Engineer: What surface does the binder cover on this target, a RAP domain-containing protein from Gammaproteobacteria?

Analyst: Mainly the helices at its N-terminal end, a largely hydrophobic face with a few charged residues. All structures and binding effects here are computed, not measured.

Engineer: The target sequence is: MIINNLLWSLAKLGEAIELSMVKSTFDALVDRISESPQFSQQGILMSLWGVMVFCARFYLYDGNKSALEKHIGDLLARLENTFPIDTEDASIVAMATSWLGRACPVVPHYPTIISQPQSNFRDQLQSSLPSLKIEEEKSLNSLPPVDLLLPDYNLVIDIQGPYHYVSGDFKTRNGSTLLKIALLQKSGFEVIEIPVNKLVNQKSIKTVIEQVKTKLTALPEARGFVSFNRDEESADEAYFTAEEYLEEPTDKPKRKKNRRKAGKTYLHKH

The starting minibinder is: SEARERFFEELREALEAFLEAFDALESSGDPDDDDLEEAYLDAAERLLEVIKRGIADDRDFRYFSKRFDEEFRELRRRRRR

Predicted complex (target, then binder):
Amino acid sequence: MIINNLLWSLAKLGEAIELSMVKSTFDALVDRISESPQFSQQGILMSLWGVMVFCARFYLYDGNKSALEKHIGDLLARLENTFPIDTEDASIVAMATSWLGRACPVVPHYPTIISQPQSNFRDQLQSSLPSLKIEEEKSLNSLPPVDLLLPDYNLVIDIQGPYHYVSGDFKTRNGSTLLKIALLQKSGFEVIEIPVNKLVNQKSIKTVIEQVKTKLTALPEARGFVSFNRDEESADEAYFTAEEYLEEPTDKPKRKKNRRKAGKTYLHKH
Amino acid sequence: SEARERFFEELREALEAFLEAFDALESSGDPDDDDLEEAYLDAAERLLEVIKRGIADDRDFRYFSKRFDEEFRELRRRRRR
Repeated sequence: MIINNLLWSLAKLGEAIELSMVKSTFDALVDRISESPQFSQQGILMSLWGVMVFCARFYLYDGNKSALEKHIGDLLARLENTFPIDTEDASIVAMATSWLGRACPVVPHYPTIISQPQSNFRDQLQSSLPSLKIEEEKSLNSLPPVDLLLPDYNLVIDIQGPYHYVSGDFKTRNGSTLLKIALLQKSGFEVIEIPVNKLVNQKSIKTVIEQVKTKLTALPEARGFVSFNRDEESADEAYFTAEEYLEEPTDKPKRKKNRRKAGKTYLHKH
Repeated sequence: SEARERFFEELREALEAFLEAFDALESSGDPDDDDLEEAYLDAAERLLEVIKRGIADDRDFRYFSKRFDEEFRELRRRRRR
């Protein structure tokens, strides 16, 4: 069905399209899908995935998703317990049930794929922190496997190749990436996204490892319900560190164009 | 860049054209209006062609792009009835 495919395609663009630009079209498509009782299973699955991506975008940027959760539930119910065995389609069901906090009726059969950059990074991280537990290719809540899981910290590290980004730009996350991140965060995991172009030489790998170590320092405070009995911890500075790293490599320079040539006095705040 | 700005301008125009054609069809009171449905299908195809350029390297999209073409042909054929 055209409207299901359009919703899917718009969702796939991810951060390449601002929500304000697409909102009216998204609302119109969802309304039409809700009024159209007769779709194929594939049409329902494409629409379900598309709605979940937009739900993830609202979660990541606004923290509020209640209206779209109803649409997820309604689309999932239209499958009427006829769930696919195909891994890709089964993973859509797993993502929907995970979003809703429901038991998943299928167990997708994910292949294990470990890239050389992942293996190299994992080994260097382990060498830097010999006692750290690191699990690879773990499926959490029947979701597609994460690259690295640090179970003592509920921390996922995903190493992201060009297919995680629109046009392979290593900056503009596509819909698949946004949905996976939102699902993991909603399930209580911290997520570090590492664009694979940050792992091309030893200097950048060491920088990434130091950023991971800094994040781990903050996480014992975030994980500690025991520390919660005291006073709350400082969340402010830890959050900046992680997000500032994840913005590298930003575009080229740090934006401050004209001024940075001359005085290079870095006094601007935004 | 200039190519990126051109893409966003084309995407905005295609979204606006699609929403206009969609609203016209929904507001007509005649769900079988052939001229309105043709305008809707034309706007949907244009919007999809613009989106395809944004995700051209996505392996899943090439598979679905073939299905899109088959669905457009089927929908246009059925409008003749």

How do they fit together?

Analyst: The binder has three helices. The first lies along target M21, T25 and L29, the second covers target L6 to L13, and the third meets target I2, N5 and W8. Binder D58 and D60 form salt bridges with target K12.

Engineer: What does G54R do, in the binder's second helix?

Analyst: It is expected to help. Glycine only grazes the target, whereas arginine lies against target L13, A16 and V166 and hydrogen-bonds to S167, including a backbone bond. Its long stem and polar tip probably suit this mixed patch. This mutant becomes the current lead, the design each new mutant builds on and is compared with.

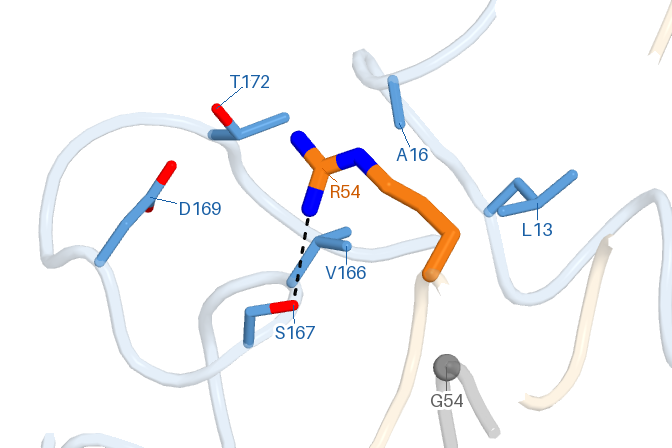
G54R near target L13, A16, V166 and S167, with the old side chain gray, the new one orange and target residues blue. The close-ups each come from a single predicted structure, whose polar contacts are dashed; the text follows the consensus of the predictions, so the two can differ.

Engineer: And R67Q, in the third helix?

Analyst: No real change is predicted. The hydrogen bond to target Q42 disappears and glutamine finds no lasting partner, so that bond seems to matter little. The current lead stays.

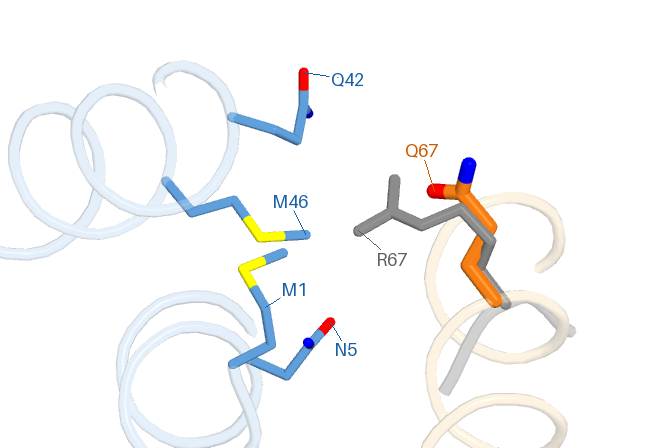
R67Q beside target N5, Q42 and M46.

Engineer: What about L15F, D58W and R67S together?

Analyst: They are expected to hurt badly, and no reliable binding arrangement emerges. In the current lead, L15 nestles against target M21, V22 and T25, loop residue D58 pairs with target K12, and R67 bonds to target Q42. Crowding and a lost charge are plausible causes, but they can't be separated. The mutant is dropped.

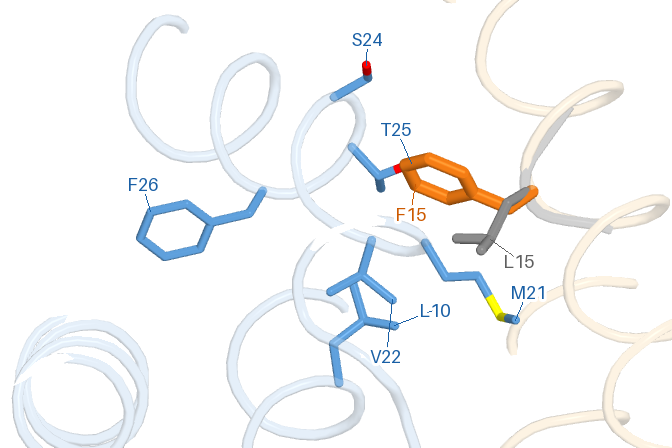
L15F near target M21, V22 and T25, with the mutant laid onto the earlier pose.

Engineer: Next, L19K, L48I and R54S?

Analyst: This set is expected to hurt, so it is left behind. Serine keeps the backbone bond to target S167 but gives up arginine's other bond and its contact with target L13, A16 and V166. K19 retains target S24 but loses T25, while I48 settles against target L6. Shortening position 54 is a likely cause, though it isn't isolated.

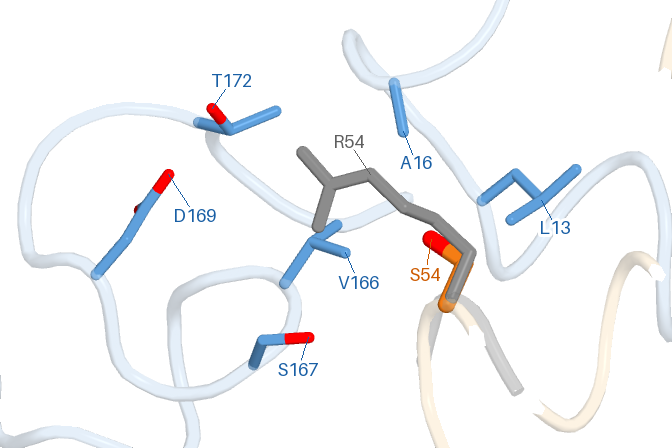
R54S near target L13, A16, V166 and S167.

Engineer: How does F64Y fare, in the third helix?

Analyst: It is predicted to make little difference and isn't kept. Tyrosine still rests on target W8 but leaves M46. The added hydroxyl appears tolerable without offering any benefit.

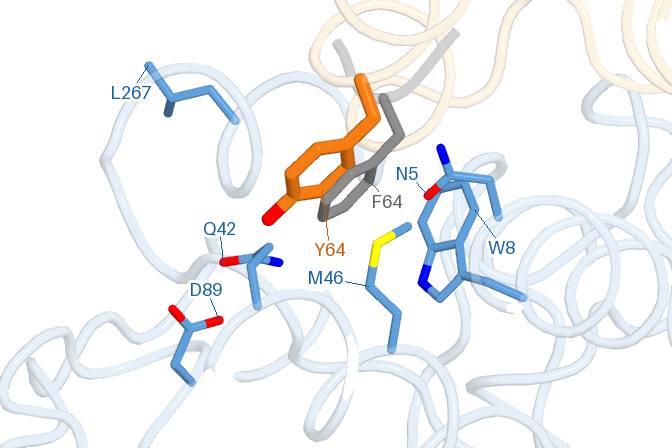
F64Y beside target W8 and M46.

Engineer: Suppose we combine L19K, K66R and F68V?

Analyst: Predicted binding is about level, and the current lead stands. K19 exchanges target T25 for A28, and position 66 stays clear of the target. V68 holds target N5 but loses I2 and L6, while binder F64 picks up N5. Lysine at 19 thus looks tolerable, at least in this company.

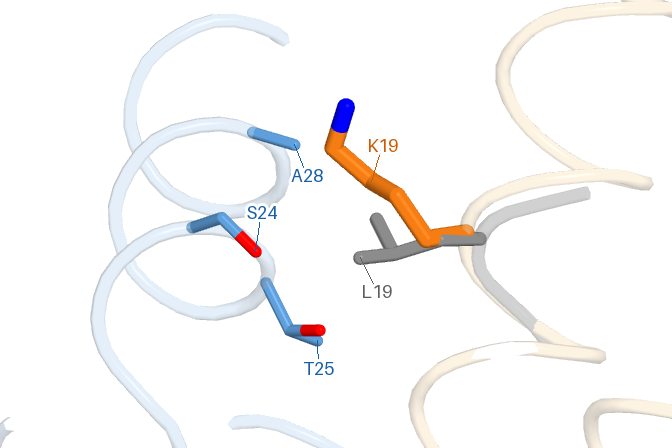
L19K near target S24, T25 and A28.

Engineer: What happens with L11Y, L15I and R59Y?

Analyst: The trio is expected to hurt severely and is discarded. In the first helix, Y11 adds target L10 and I17 to M21, while I15 keeps T25 but loses M21 and V22. Position 59 is marginal before and after. Burying a hydroxyl among hydrophobic residues could be costly, but the contacts don't clearly explain so large a drop.

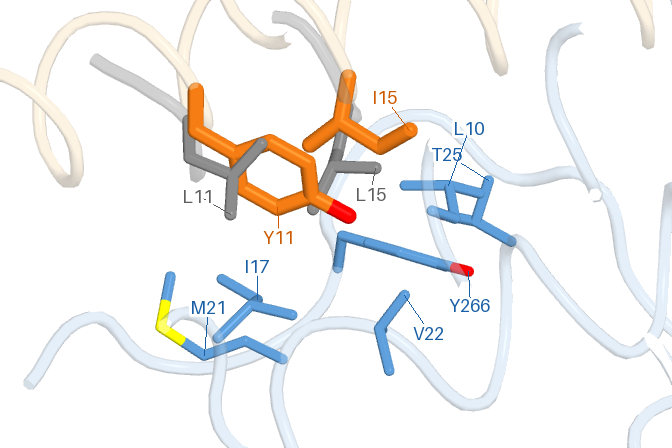
L11Y and L15I near target L10, I17, M21, V22 and T25.

Engineer: And F8P with L15F and R54Y?

Analyst: These are expected to hurt greatly, so none is kept. The binder shifts position. P8 loses target M21, F15 trades target M21 and V22 for L10, and Y54 merely brushes target S167, without arginine's hydrogen bonds. Proline may also distort the first helix, so there are several suspects.

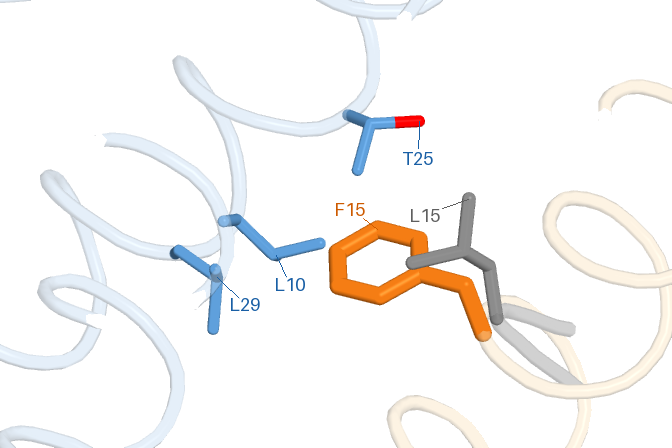
L15F near target L10, T25 and L29, with the old binder laid onto the new pose.

Engineer: What do L11F, D23Q and I55L give?

Analyst: Together they are expected to help, and all three enter the current lead. Where leucine met just target M21, F11 also reaches L10, L13, I17 and V22. L55 adds target V166 to K12 and L13, while position 23 remains out of contact. A nonpolar ring filling that hydrophobic patch is an attractive explanation, though the credit belongs to the group.

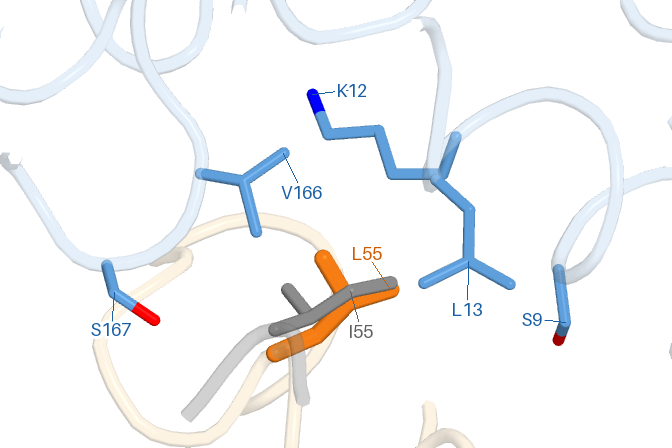
I55L beside target K12, L13 and V166.

Engineer: What about D60R, early in the third helix?

Analyst: That mutation is expected to hurt and is rejected. Aspartate lies against target W8 and forms a salt bridge with K12. Arginine gives up both for a salt bridge with target E88, and binder D58 loosens against K12. Pairing with the lysine appears more valuable than pairing with the glutamate.

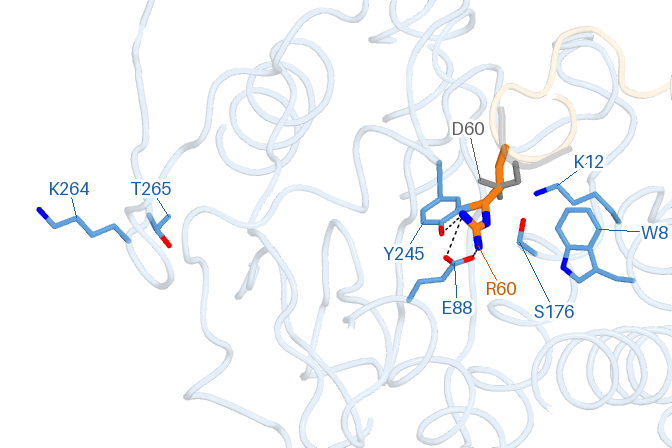
D60R among target W8, K12 and E88.

Engineer: Then F11V, F22I and L55D?

Analyst: They are expected to hurt heavily, with no dependable placement of the binder, and are set aside. Valine shrinks the side chain covering target L10, L13 and I17, and isoleucine removes the ring lying on target I3, A28, L29 and R32. Aspartate introduces a charge where leucine met target L13 and V166. Lost hydrophobic coverage is the probable theme.

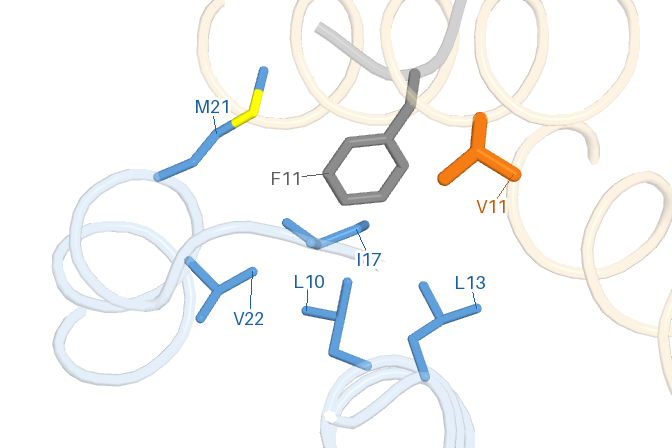
F11V near target L10, L13, I17, M21 and V22.

Engineer: How about F7Y, F22L and R67A?

Analyst: The prediction is essentially unchanged, as is the current lead. Y7 leaves target L13 and I17, L22 only skims target A28 and R32, and A67 sheds contacts that were already faint. Binder E71 gains a hydrogen bond to the backbone of target M1, but the contacts don't really explain why the losses cost so little.

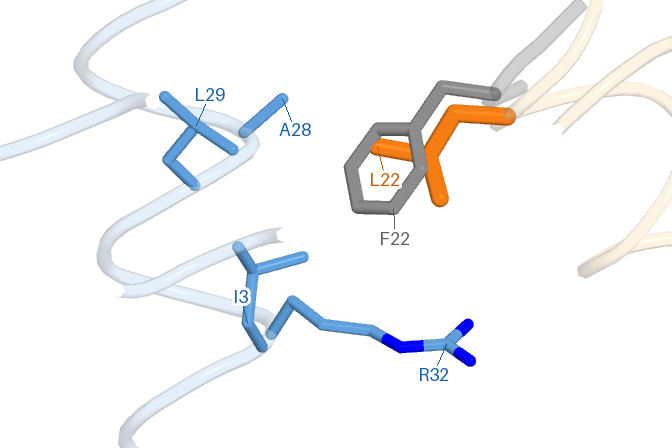
F22L near target I3, A28, L29 and R32.

Engineer: What is the result of R4L, L41F and F68G?

Analyst: This mutant is expected to hurt binding and goes no further. Position 4 stays off the target, and 41 only grazes target I2 either way. F68 covers target N5, W8 and M46, whereas glycine scarcely reaches N5. Since valine was tolerated earlier, the trouble may be losing the side chain entirely, or glycine weakening the helix.

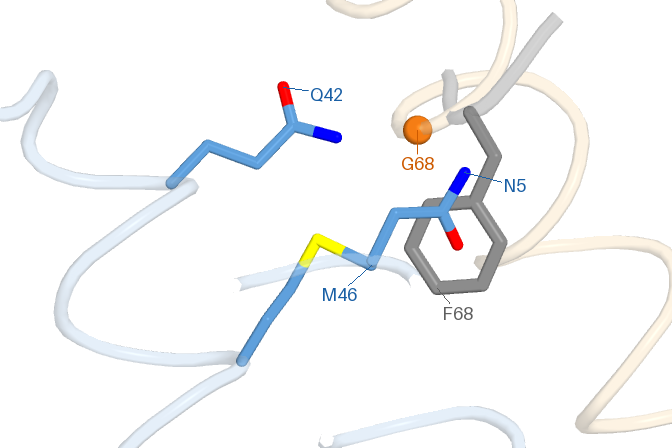
F68G near target N5, Q42 and M46, with the old binder laid onto the new pose.

Engineer: And L15T, D60E and R67Q?

Analyst: The combination is expected to help and becomes the current lead. E60 preserves the contact with target W8 and the salt bridge to K12, despite the like charge of nearby E88. Q67 hydrogen-bonds to target Q42, which arginine was by now only brushing, and binder F64 gains target M46. T15 touches target M21 and T25 more lightly than leucine did. R67Q alone was neutral earlier, and no single mutation can claim this gain.

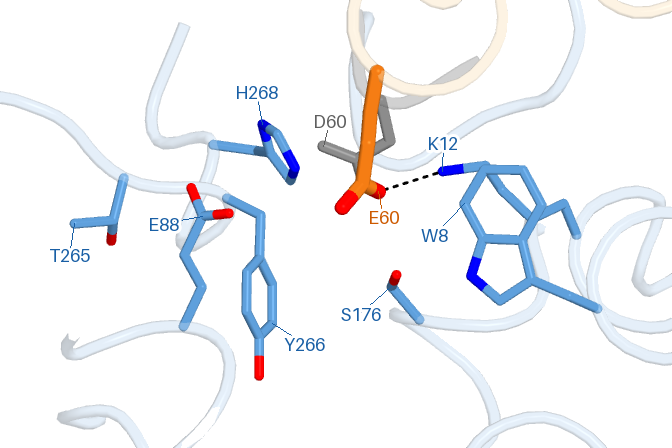
D60E among target W8, K12 and E88.

Engineer: What follows from F11W, D58W and F64L?

Analyst: They are expected to hurt sharply and aren't adopted. The binder moves, W11 loses target L13, and L64 keeps target W8 but loses M46. W58 leans on target K12, V166 and N174 but cannot form the salt bridge. The bulky indoles may push the binder out of place.

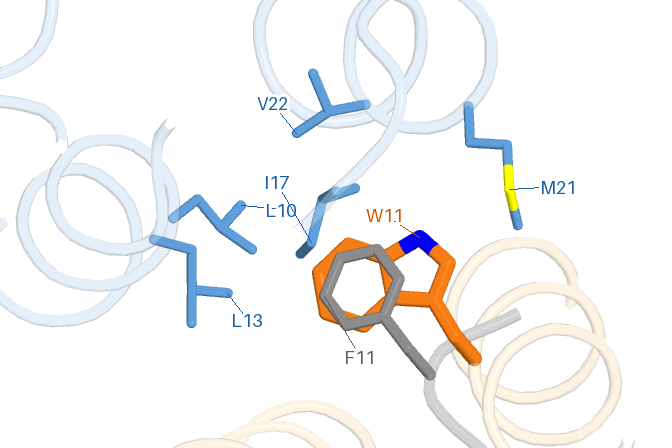
F11W near target L10, L13, I17 and M21.

Engineer: What about F8L, E26M and F72Y?

Analyst: This group is expected to hurt and is not retained. L8 still meets target M21, and Y72 still meets target I2. M26 stays against target R32 but forfeits glutamate's salt bridge, a plausible cost. Binder F64 and Q67 also lose target M46 and Q42, respectively.

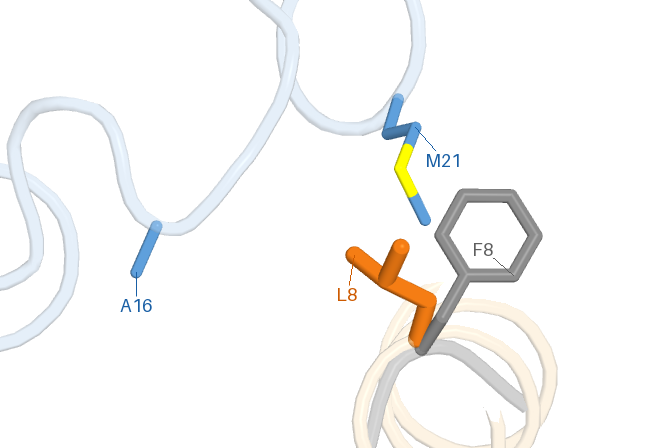
F8L beside target A16 and M21.

Engineer: Which design comes out best overall?

Analyst: The one carrying L11F, L15T, D23Q, G54R, I55L, D60E and R67Q. It is predicted to bind far better than the start, with a confidently modelled interface.

Its sequence is: SEARERFFEEFREATEAFLEAFQALESSGDPDDDDLEEAYLDAAERLLEVIKRRLADDREFRYFSKQFDEEFRELRRRRRR

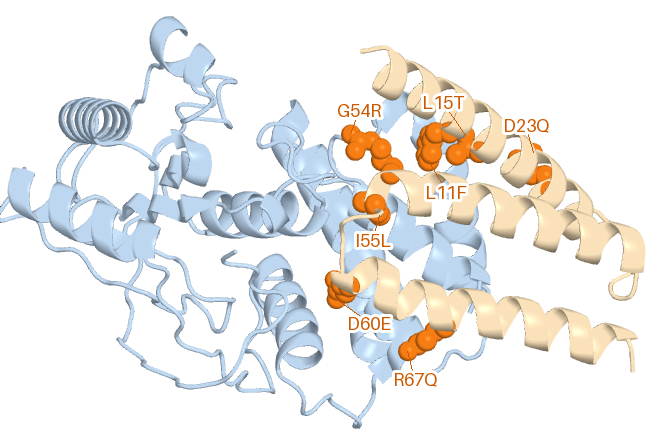
The final complex, with the target pale blue, the binder pale orange and side chains that differ from the start as orange spheres.

Engineer: So what does this target want from a binder?

Analyst: The predictions favor a hydrophobic core with well-placed polar partners around it. Binder F11, I51 and L55 cover the patch around target L13, F18 lies on target L6, T25 and L29, and F61, F64 and F68 gather around target W8. At binder position 54 they favor arginine, which reaches target V166 and bonds to S167. They also favor acidic residues at 58 and 60 facing target K12, and probably at 26 facing target R32. Binder positions 19 and 67 look more forgiving.

The clearest thing to avoid is arginine at binder position 60. Tryptophan at 58, phenylalanine at 15, glycine at 68, proline at 8, aspartate at 55, and valine, tyrosine or tryptophan at 11 all appear only in mutants predicted to bind worse. Each comes with other mutations, so those warnings are less certain.